# Mutating a minibinder against bacterial dihydroorotase

How can a small helical protein hold on to a surface that is partly oily and partly charged? This site on bacterial dihydroorotase mixes the two across helical, strand and loop segments. Burying oily side chains is favourable, but polar groups buried alongside them need partners to replace the water they lose.

Target sequence: MKKLFLTLFFLSFCFLIQAQEKPEIGDELVINAPNGLKYNHIAFPKLNFLVKRGKLANYKNVYGNKVIVDEVISEDNGSSYVVLKKKNGKKFFGILSEVKANYNKSIKSGELSTTNP

Starting sequence of the 67-residue binder: DKEIVAEAIKSIFDILITKDKKERSRKINDAIVFVMNKIDEIGKPSPQVNMLYAALDILEILDDLND

Co-folded model of the target and the binder:
Amino acid sequence: MKKLFLTLFFLSFCFLIQAQEKPEIGDELVINAPNGLKYNHIAFPKLNFLVKRGKLANYKNVYGNKVIVDEVISEDNGSSYVVLKKKNGKKFFGILSEVKANYNKSIKSGELSTTNP
Amino acid sequence: DKEIVAEAIKSIFDILITKDKKERSRKINDAIVFVMNKIDEIGKPSPQVNMLYAALDILEILDDLND
């Protein structure tokens, strides 16, 4: 009895953690300013490359942009990656129609946020 | 080096034969990220980097056409 209850409790706890971290296709997110000079959890191009390509000297053009989750890629190790497209249909930095992000770390770090208060 | 350029070219051919629009778009964007990262890793002017920039131009065109 006690061993079965502990096993069920542990399994339930694991499900709760996974469910709280799971994004859905169609979810709307907002890109925020990074904590430092670059994004750690969103796979944007490096600034040096963007400057060489004649693009931007900084990431300010993506601040406040709304993005839509186009695909969710769940990993067995508990990581969830999302494929993001800009809500307005334009390319990131004029180059990428989509980017990949670690969903949980992006939310936790504040690099991404939900649009709903 | 030559293997990096060959991989970029293989990615372009794989994109061209992919029929599913969504899968093709994903492959295009993955290839763009791969090429950009390799250009940055090499970091020096070279014939290989020039070919990678050409591949990048092709990939950007393919992405525009895929819409």
């Amino acid at each position: 009895m006690k061993k079965l209850f502990l096993t069920l409790f542990f399994l339930s706890f694991c499900f709760l953690i996974q469910a709280q971290e799971k994004p859905e296709i169609g979810d709307e997110l907002v890109i925020n300013a990074p904590n430092g000079l670059k994004y750690n959890h969103i796979a944007f191009p490096k600034l040096n490359f963007l400057v060489k390509r004649g693009k931007l000297a900084n990431y300010k053009n993506v601040y406040g942009n709304k993005v839509i989750v186009d695909e969710v890629i769940s990993e067995d190790n508990g990581s969830s990656y999302v494929v993001l497209k800009k809500k307005n249909g334009k390319k990131f930095f004029g180059i990428l129609s989509e980017v990949k992000a670690n969903y949980n770390k992006s939310i936790k770090s504040g690099e991404l946020s939900t649009t709903n208060p | 080096d030559k293997e990096i350029v060959a991989e970029a070219i293989k990615s372009i051919f794989d994109i061209l034969i992919t029929k599913d629009k969504k899968e093709r778009s994903r492959k295009i964007n993955d290839a763009i990220v791969f090429v950009m990262n390799k250009i940055d890793e090499i970091g020096k002017p070279s014939p290989q980097v020039n070919m990678l920039y050409a591949a990048l131009d092709i990939l950007e065109i393919l992405d525009d056409l895929n819409d």

All structures and binding outcomes here come from computation, not from measurement. Each step makes one mutation in the parent sequence, meaning the best binder so far, and is compared with it. At the outset, the binder cannot be placed reliably on the target.

## Step 1: Asp63→Gln

Asp63, in binder helix 3, has no assignable contacts yet. Is the Asp63→Gln version a better binder than the parent sequence?

Result: No, it is predicted to be poorer, and the mutation is dropped. Its placement is also uncertain, so contacts cannot explain the loss.

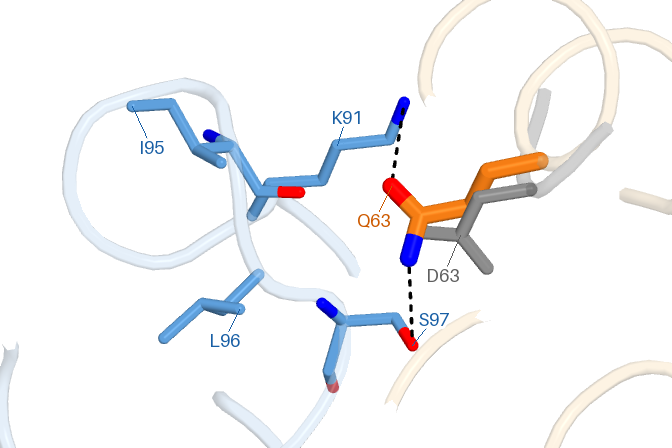
Asp63→Gln near target Lys91, Ile95 and Ser97, with the old side chain gray, the new one orange and target residues blue. Here and below, any dashes link polar atoms that lie close in one sampled model; only those that persist from model to model count as bonds in the text.

## Step 2: Lys22→Tyr

Lys22, in binder helix 2, likewise has no known partner. Does Lys22→Tyr weaken binding?

Result: Yes, predicted binding is weaker, so Lys22 stays. Neither version docks convincingly, leaving the cause open.

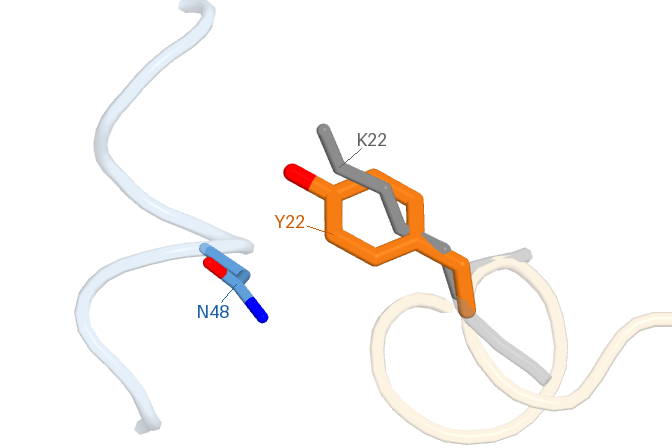
Lys22→Tyr near target Asn48, with the old binder overlaid on the new pose.

## Step 3: Met36→Leu

Met36 also lies in binder helix 2, its contacts undefined. What is the verdict on Met36→Leu?

Result: Very favourable, with a large predicted gain, and Leu36 enters the parent sequence. The binder now takes a well-defined position, with Leu36 against target Pro45 and Leu50. Branched and less flexible than methionine, leucine probably fits this oily patch more snugly.

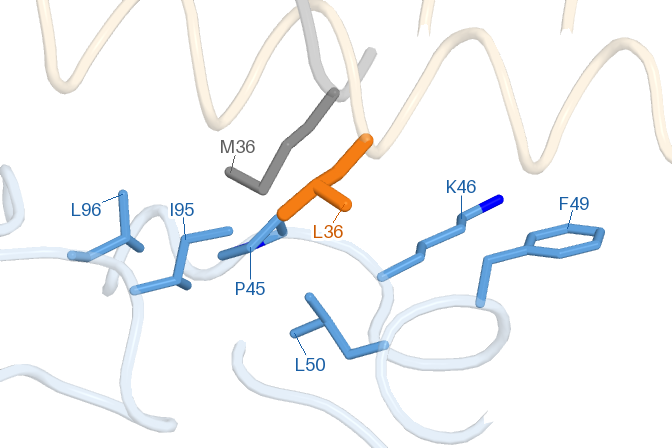
Met36→Leu among target Pro45, Phe49, Leu50 and Leu96.

## Step 4: Asn29→Gln

Asn29, in binder helix 2, rests on target Leu96 and Glu98 and hydrogen-bonds to Ser97 and the backbone of Ser97 and Glu98. Is Asn29→Gln likely to make the binder stickier?

Result: No, it is expected to be far less sticky, and Asn29 stays. The model no longer finds a dependable pose. Glutamine keeps the amide but adds a carbon, probably pushing it out of register with the target loop.

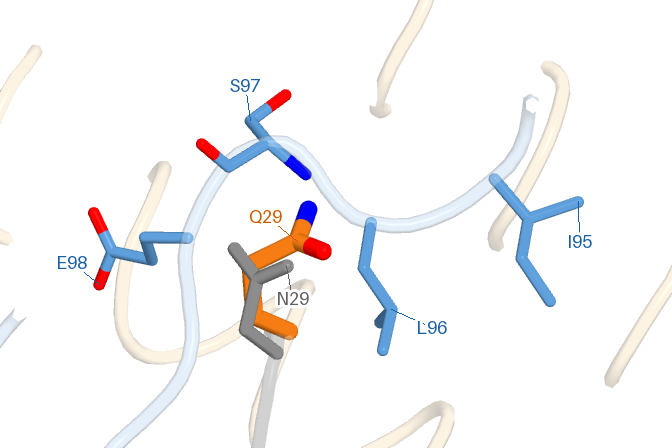
Asn29→Gln beside target Leu96, Ser97 and Glu98.

## Step 5: Tyr53→Lys

Tyr53, in binder helix 3, touches the target's Phe49 and Arg53. Is Tyr53→Lys a gain, a loss or neutral?

Result: A predicted gain, carried forward. Lys53 keeps the Phe49 contact but leaves the target's arginine. The ring may have been too bulky here, while lysine's slender hydrocarbon stem can still lie against Phe49.

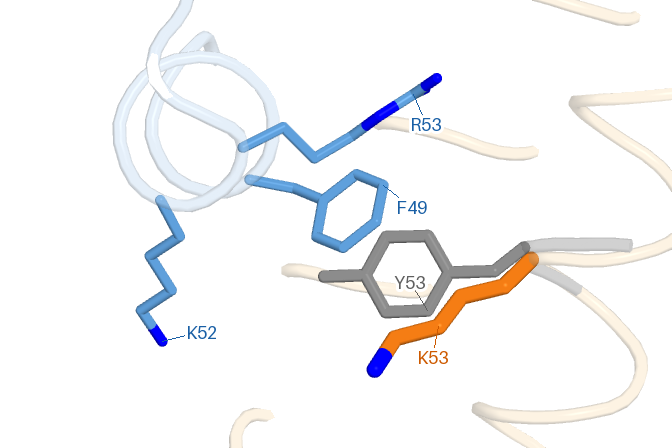
Tyr53→Lys near target Phe49, Lys52 and Arg53.

## Step 6: Asn29→Met

Binder Asn29 still packs against and hydrogen-bonds to the target's Leu96–Glu98 stretch. Does Asn29→Met make a better binder?

Result: No, a far poorer one is predicted, with no reliable placement, and it is discarded. Methionine cannot reproduce the amide's hydrogen bonds. Together with glutamine, it suggests that both asparagine's length and its polarity matter.

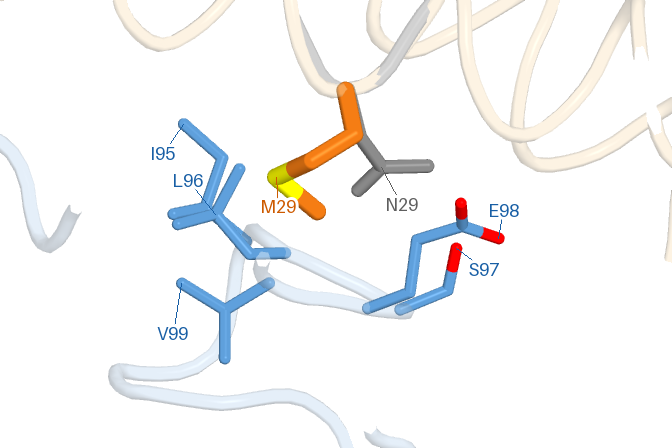
Asn29→Met near target Leu96, Ser97 and Glu98, overlaid on the parent's pose.

## Step 7: Lys53→Thr

Binder Lys53 leans on target Phe49. Does Lys53→Thr weaken binding?

Result: No, modelled binding is stronger, and Thr53 joins Leu36 in the parent sequence. The partner is still Phe49, so contacts alone do not explain the gain. Plausibly, compact threonine fits more easily and avoids a positive charge near the target's Arg53.

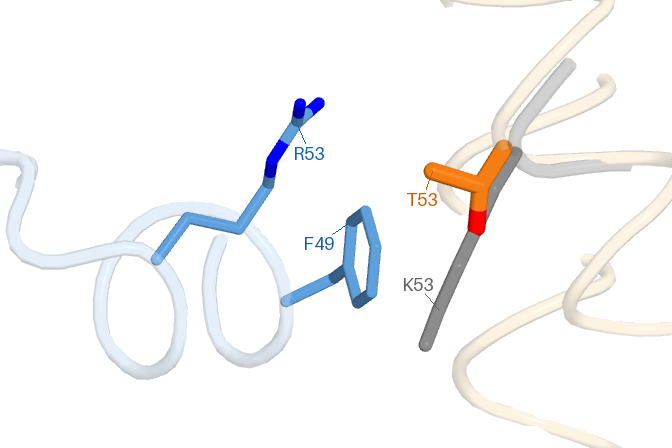
Lys53→Thr beside target Phe49 and Arg53.

## Step 8: Leu56→Tyr

Leu56, in binder helix 3, nestles against target Phe49 and Ile95. What is the verdict on Leu56→Tyr?

Result: Very unfavourable, with much weaker predicted binding, so Leu56 remains. The docking becomes uncertain. Tyrosine's rigid ring and hydroxyl probably overfill an oily space that suits leucine.

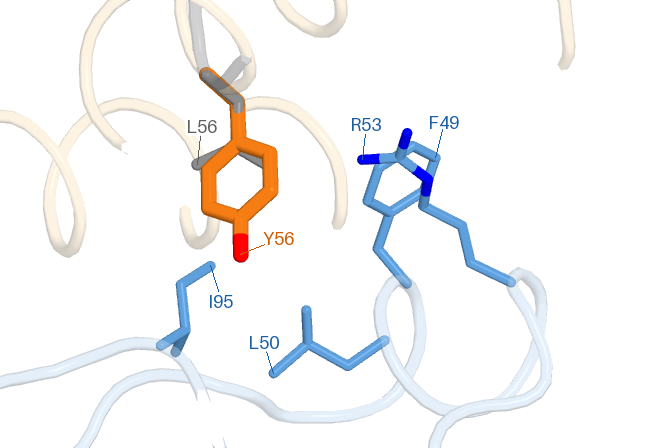
Leu56→Tyr near target Phe49, Leu50 and Ile95, overlaid on the parent's pose.

## Step 9: Asp40→Phe

Asp40, in binder helix 2, touches target Lys46 and hydrogen-bonds to Asn48. Is Asp40→Phe likely to make the binder stickier?

Result: No, it is predicted to be much less sticky and is set aside. No trustworthy pose remains. Phenylalanine cannot accept that hydrogen bond, and it probably crowds a polar spot where a negative charge is welcome.

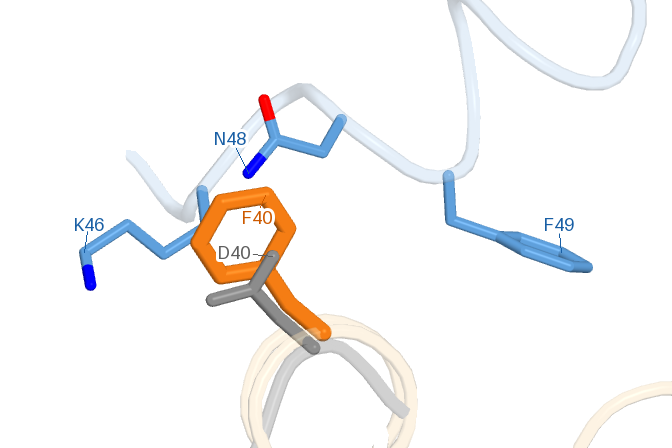
Asp40→Phe near target Lys46, Asn48 and Phe49, overlaid on the parent's pose.

## Step 10: Val35→Leu

Val35, in binder helix 2, makes no lasting contact with the target. Is Val35→Leu a gain, a loss or neutral?

Result: Neutral in the prediction, and Val35 is retained. Leucine also stays clear of the target, which probably explains why this conservative swap matters little.

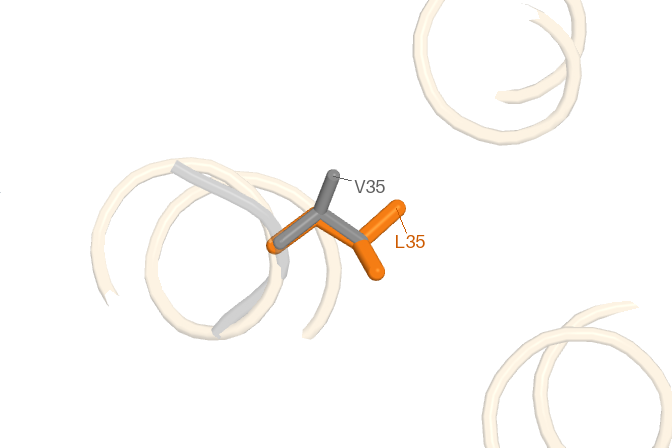
Val35→Leu, with no target residue near enough to draw.

## Step 11: Glu60→Arg

Glu60, in binder helix 3, lies against target Ile95. Is the Glu60→Arg version a better binder?

Result: No, it is computed to be poorer, so Glu60 stays. Arginine keeps Ile95 and hydrogen-bonds to the backbone of target Gly94, while binder Lys22 gains a salt bridge to target Glu71. However, binder Leu36 trades target Phe49 and Leu50 for Ile95, and binder Ser25 loses its hydrogen bond to target Glu98. The disturbed packing probably costs more than the new contacts repay.

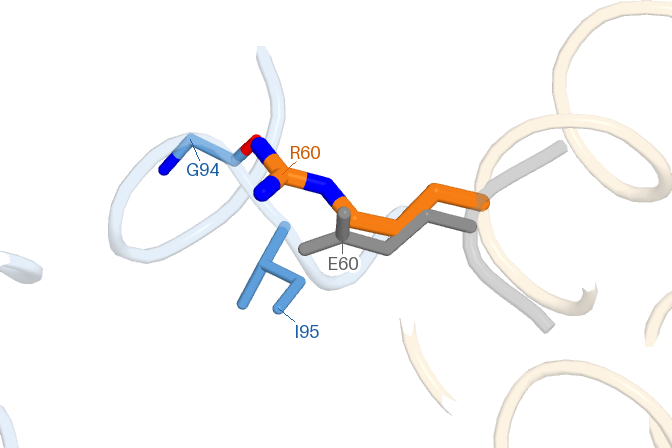
Glu60→Arg beside target Gly94 and Ile95.

## Step 12: Leu36→Trp

In the current parent sequence, Leu36 meets target Pro45, Phe49 and Leu50. Does Leu36→Trp weaken binding?

Result: Yes, predicted binding is far weaker, and leucine is kept. The binder loses its defined placement, probably because tryptophan is too large. Since methionine also fares badly, shape seems to matter here beyond oiliness.

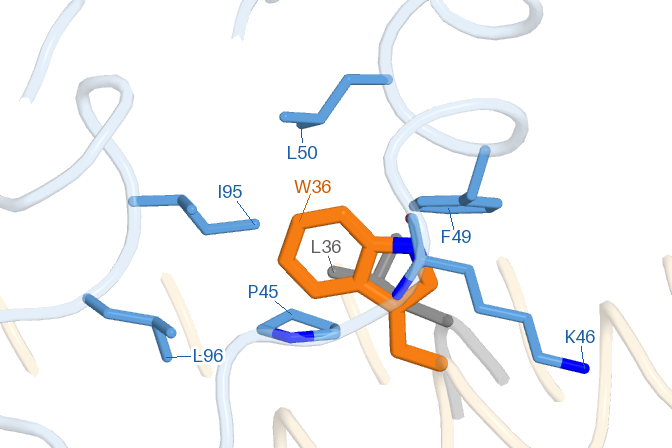
Leu36→Trp among target Pro45, Phe49, Leu50 and Ile95.

## Step 13: Thr53→Phe

Binder Thr53 touches target Phe49. What is the verdict on Thr53→Phe?

Result: Unfavourable, with weaker predicted binding, so Thr53 stays. Like the earlier tyrosine, the ring reaches target Phe49 and Arg53. Binder Glu60 gains a salt bridge to target Lys55, but binder Leu36 and Leu56 both lose Phe49. A ring here seems to displace more useful packing.

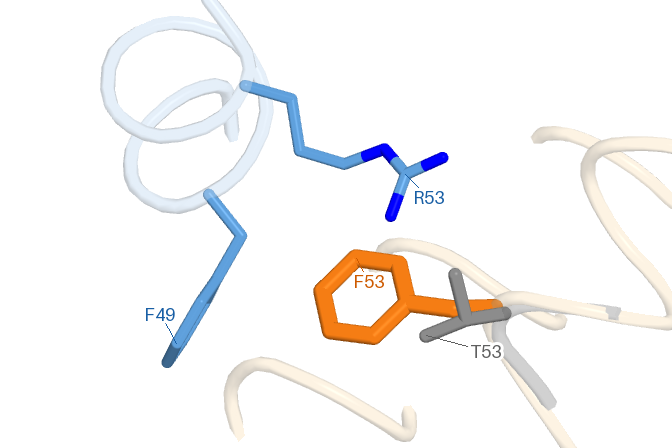
Thr53→Phe beside target Phe49 and Arg53.

## Step 14: Asn37→Arg

Asn37, in binder helix 2, rests on target Pro45 and hydrogen-bonds to the backbone of Lys46. Is Asn37→Arg likely to make the binder stickier?

Result: No, it is expected to be far less sticky and is not adopted. Arginine finds no stable partner. The binder's Ser25, Val33 and Asp40 lose their links to target Glu98, Pro45 and Asn48, respectively, although binder Arg26 gains salt bridges to target Asp70 and Glu98. Losing the short backbone anchor probably lets the helix shift.

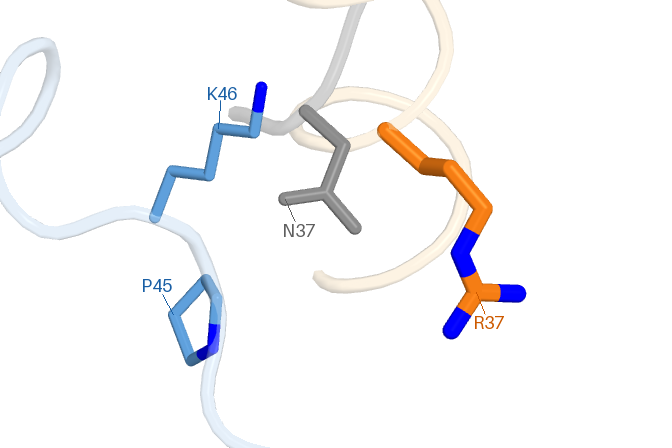
Asn37→Arg near target Pro45 and Lys46.

## Step 15: Ile32→Arg

Ile32, in binder helix 2, sits against target Ile95 and Leu96. Is Ile32→Arg a gain, a loss or neutral?

Result: A large predicted loss, so Ile32 remains. The variant cannot be docked with confidence. A long, charged side chain is probably costly to bury against these hydrocarbons.

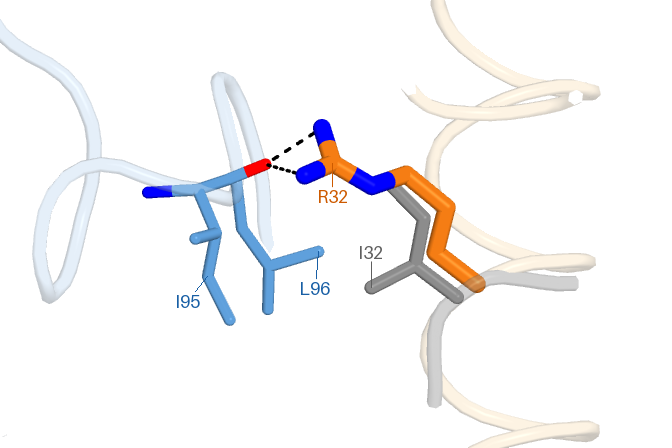
Ile32→Arg beside target Ile95 and Leu96.

## Step 16: Asp30→Glu

Asp30, in binder helix 2, packs against target Lys100 and forms a salt bridge with it. Does Asp30→Glu make a better binder?

Result: No, the two are predicted to be on par, and Asp30 is retained. Glutamate keeps the salt bridge, probably because the flexible lysine accommodates either length.

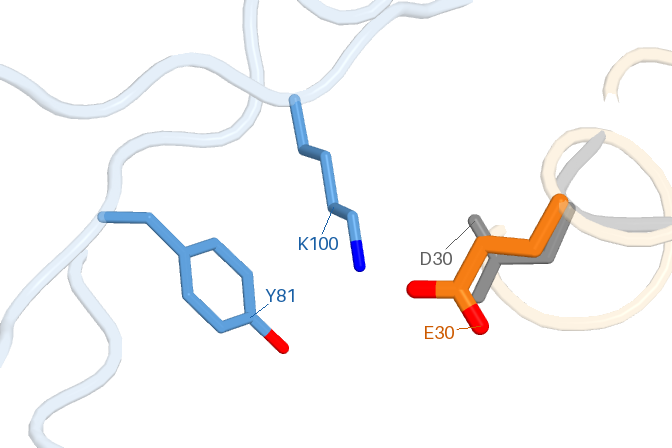
Asp30→Glu near target Tyr81 and Lys100.

## Which design comes out best?

The best design carries Met36→Leu + Tyr53→Thr, the latter reached by way of lysine. It is predicted to bind far better than the start, with a confidently modelled interface.

Final sequence: DKEIVAEAIKSIFDILITKDKKERSRKINDAIVFVLNKIDEIGKPSPQVNMLTAALDILEILDDLND

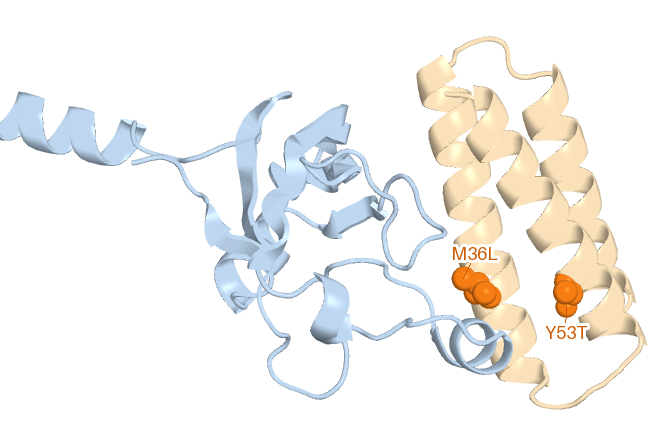
The whole final complex, with the target pale blue, the binder pale orange and side chains differing from the start as orange spheres.

## What does this target want from a binder?

The predictions favour medium-sized, branched hydrocarbons at the centre. Binder Leu36 covers target Pro45, Phe49 and Leu50, Leu56 meets Phe49 and Ile95, and Ile32 meets Ile95 and Leu96. Binder Val33 and Ile39 add packing but are untested. At binder position 53, beside target Phe49, compact threonine does best among the residues tried.

Around this centre, they favour short polar side chains: binder Asn29 at the target's Ser97–Glu98 backbone, Asn37 at the Lys46 backbone and Asp40 at Asn48. Binder position 30 accepts either acid opposite target Lys100. The final model also pairs binder Arg26 with target Glu71, Asp57 with Arg53, and Asp63 and Asp64 with Lys91, though no step tests these salt bridges in the final pose.

The predictions argue against aromatic rings at binder positions 36, 40, 53 and 56, arginine at 32, 37 and 60, and longer side chains at 29. New contacts appear to be a poor bargain when they disturb the central packing or the backbone hydrogen bonds.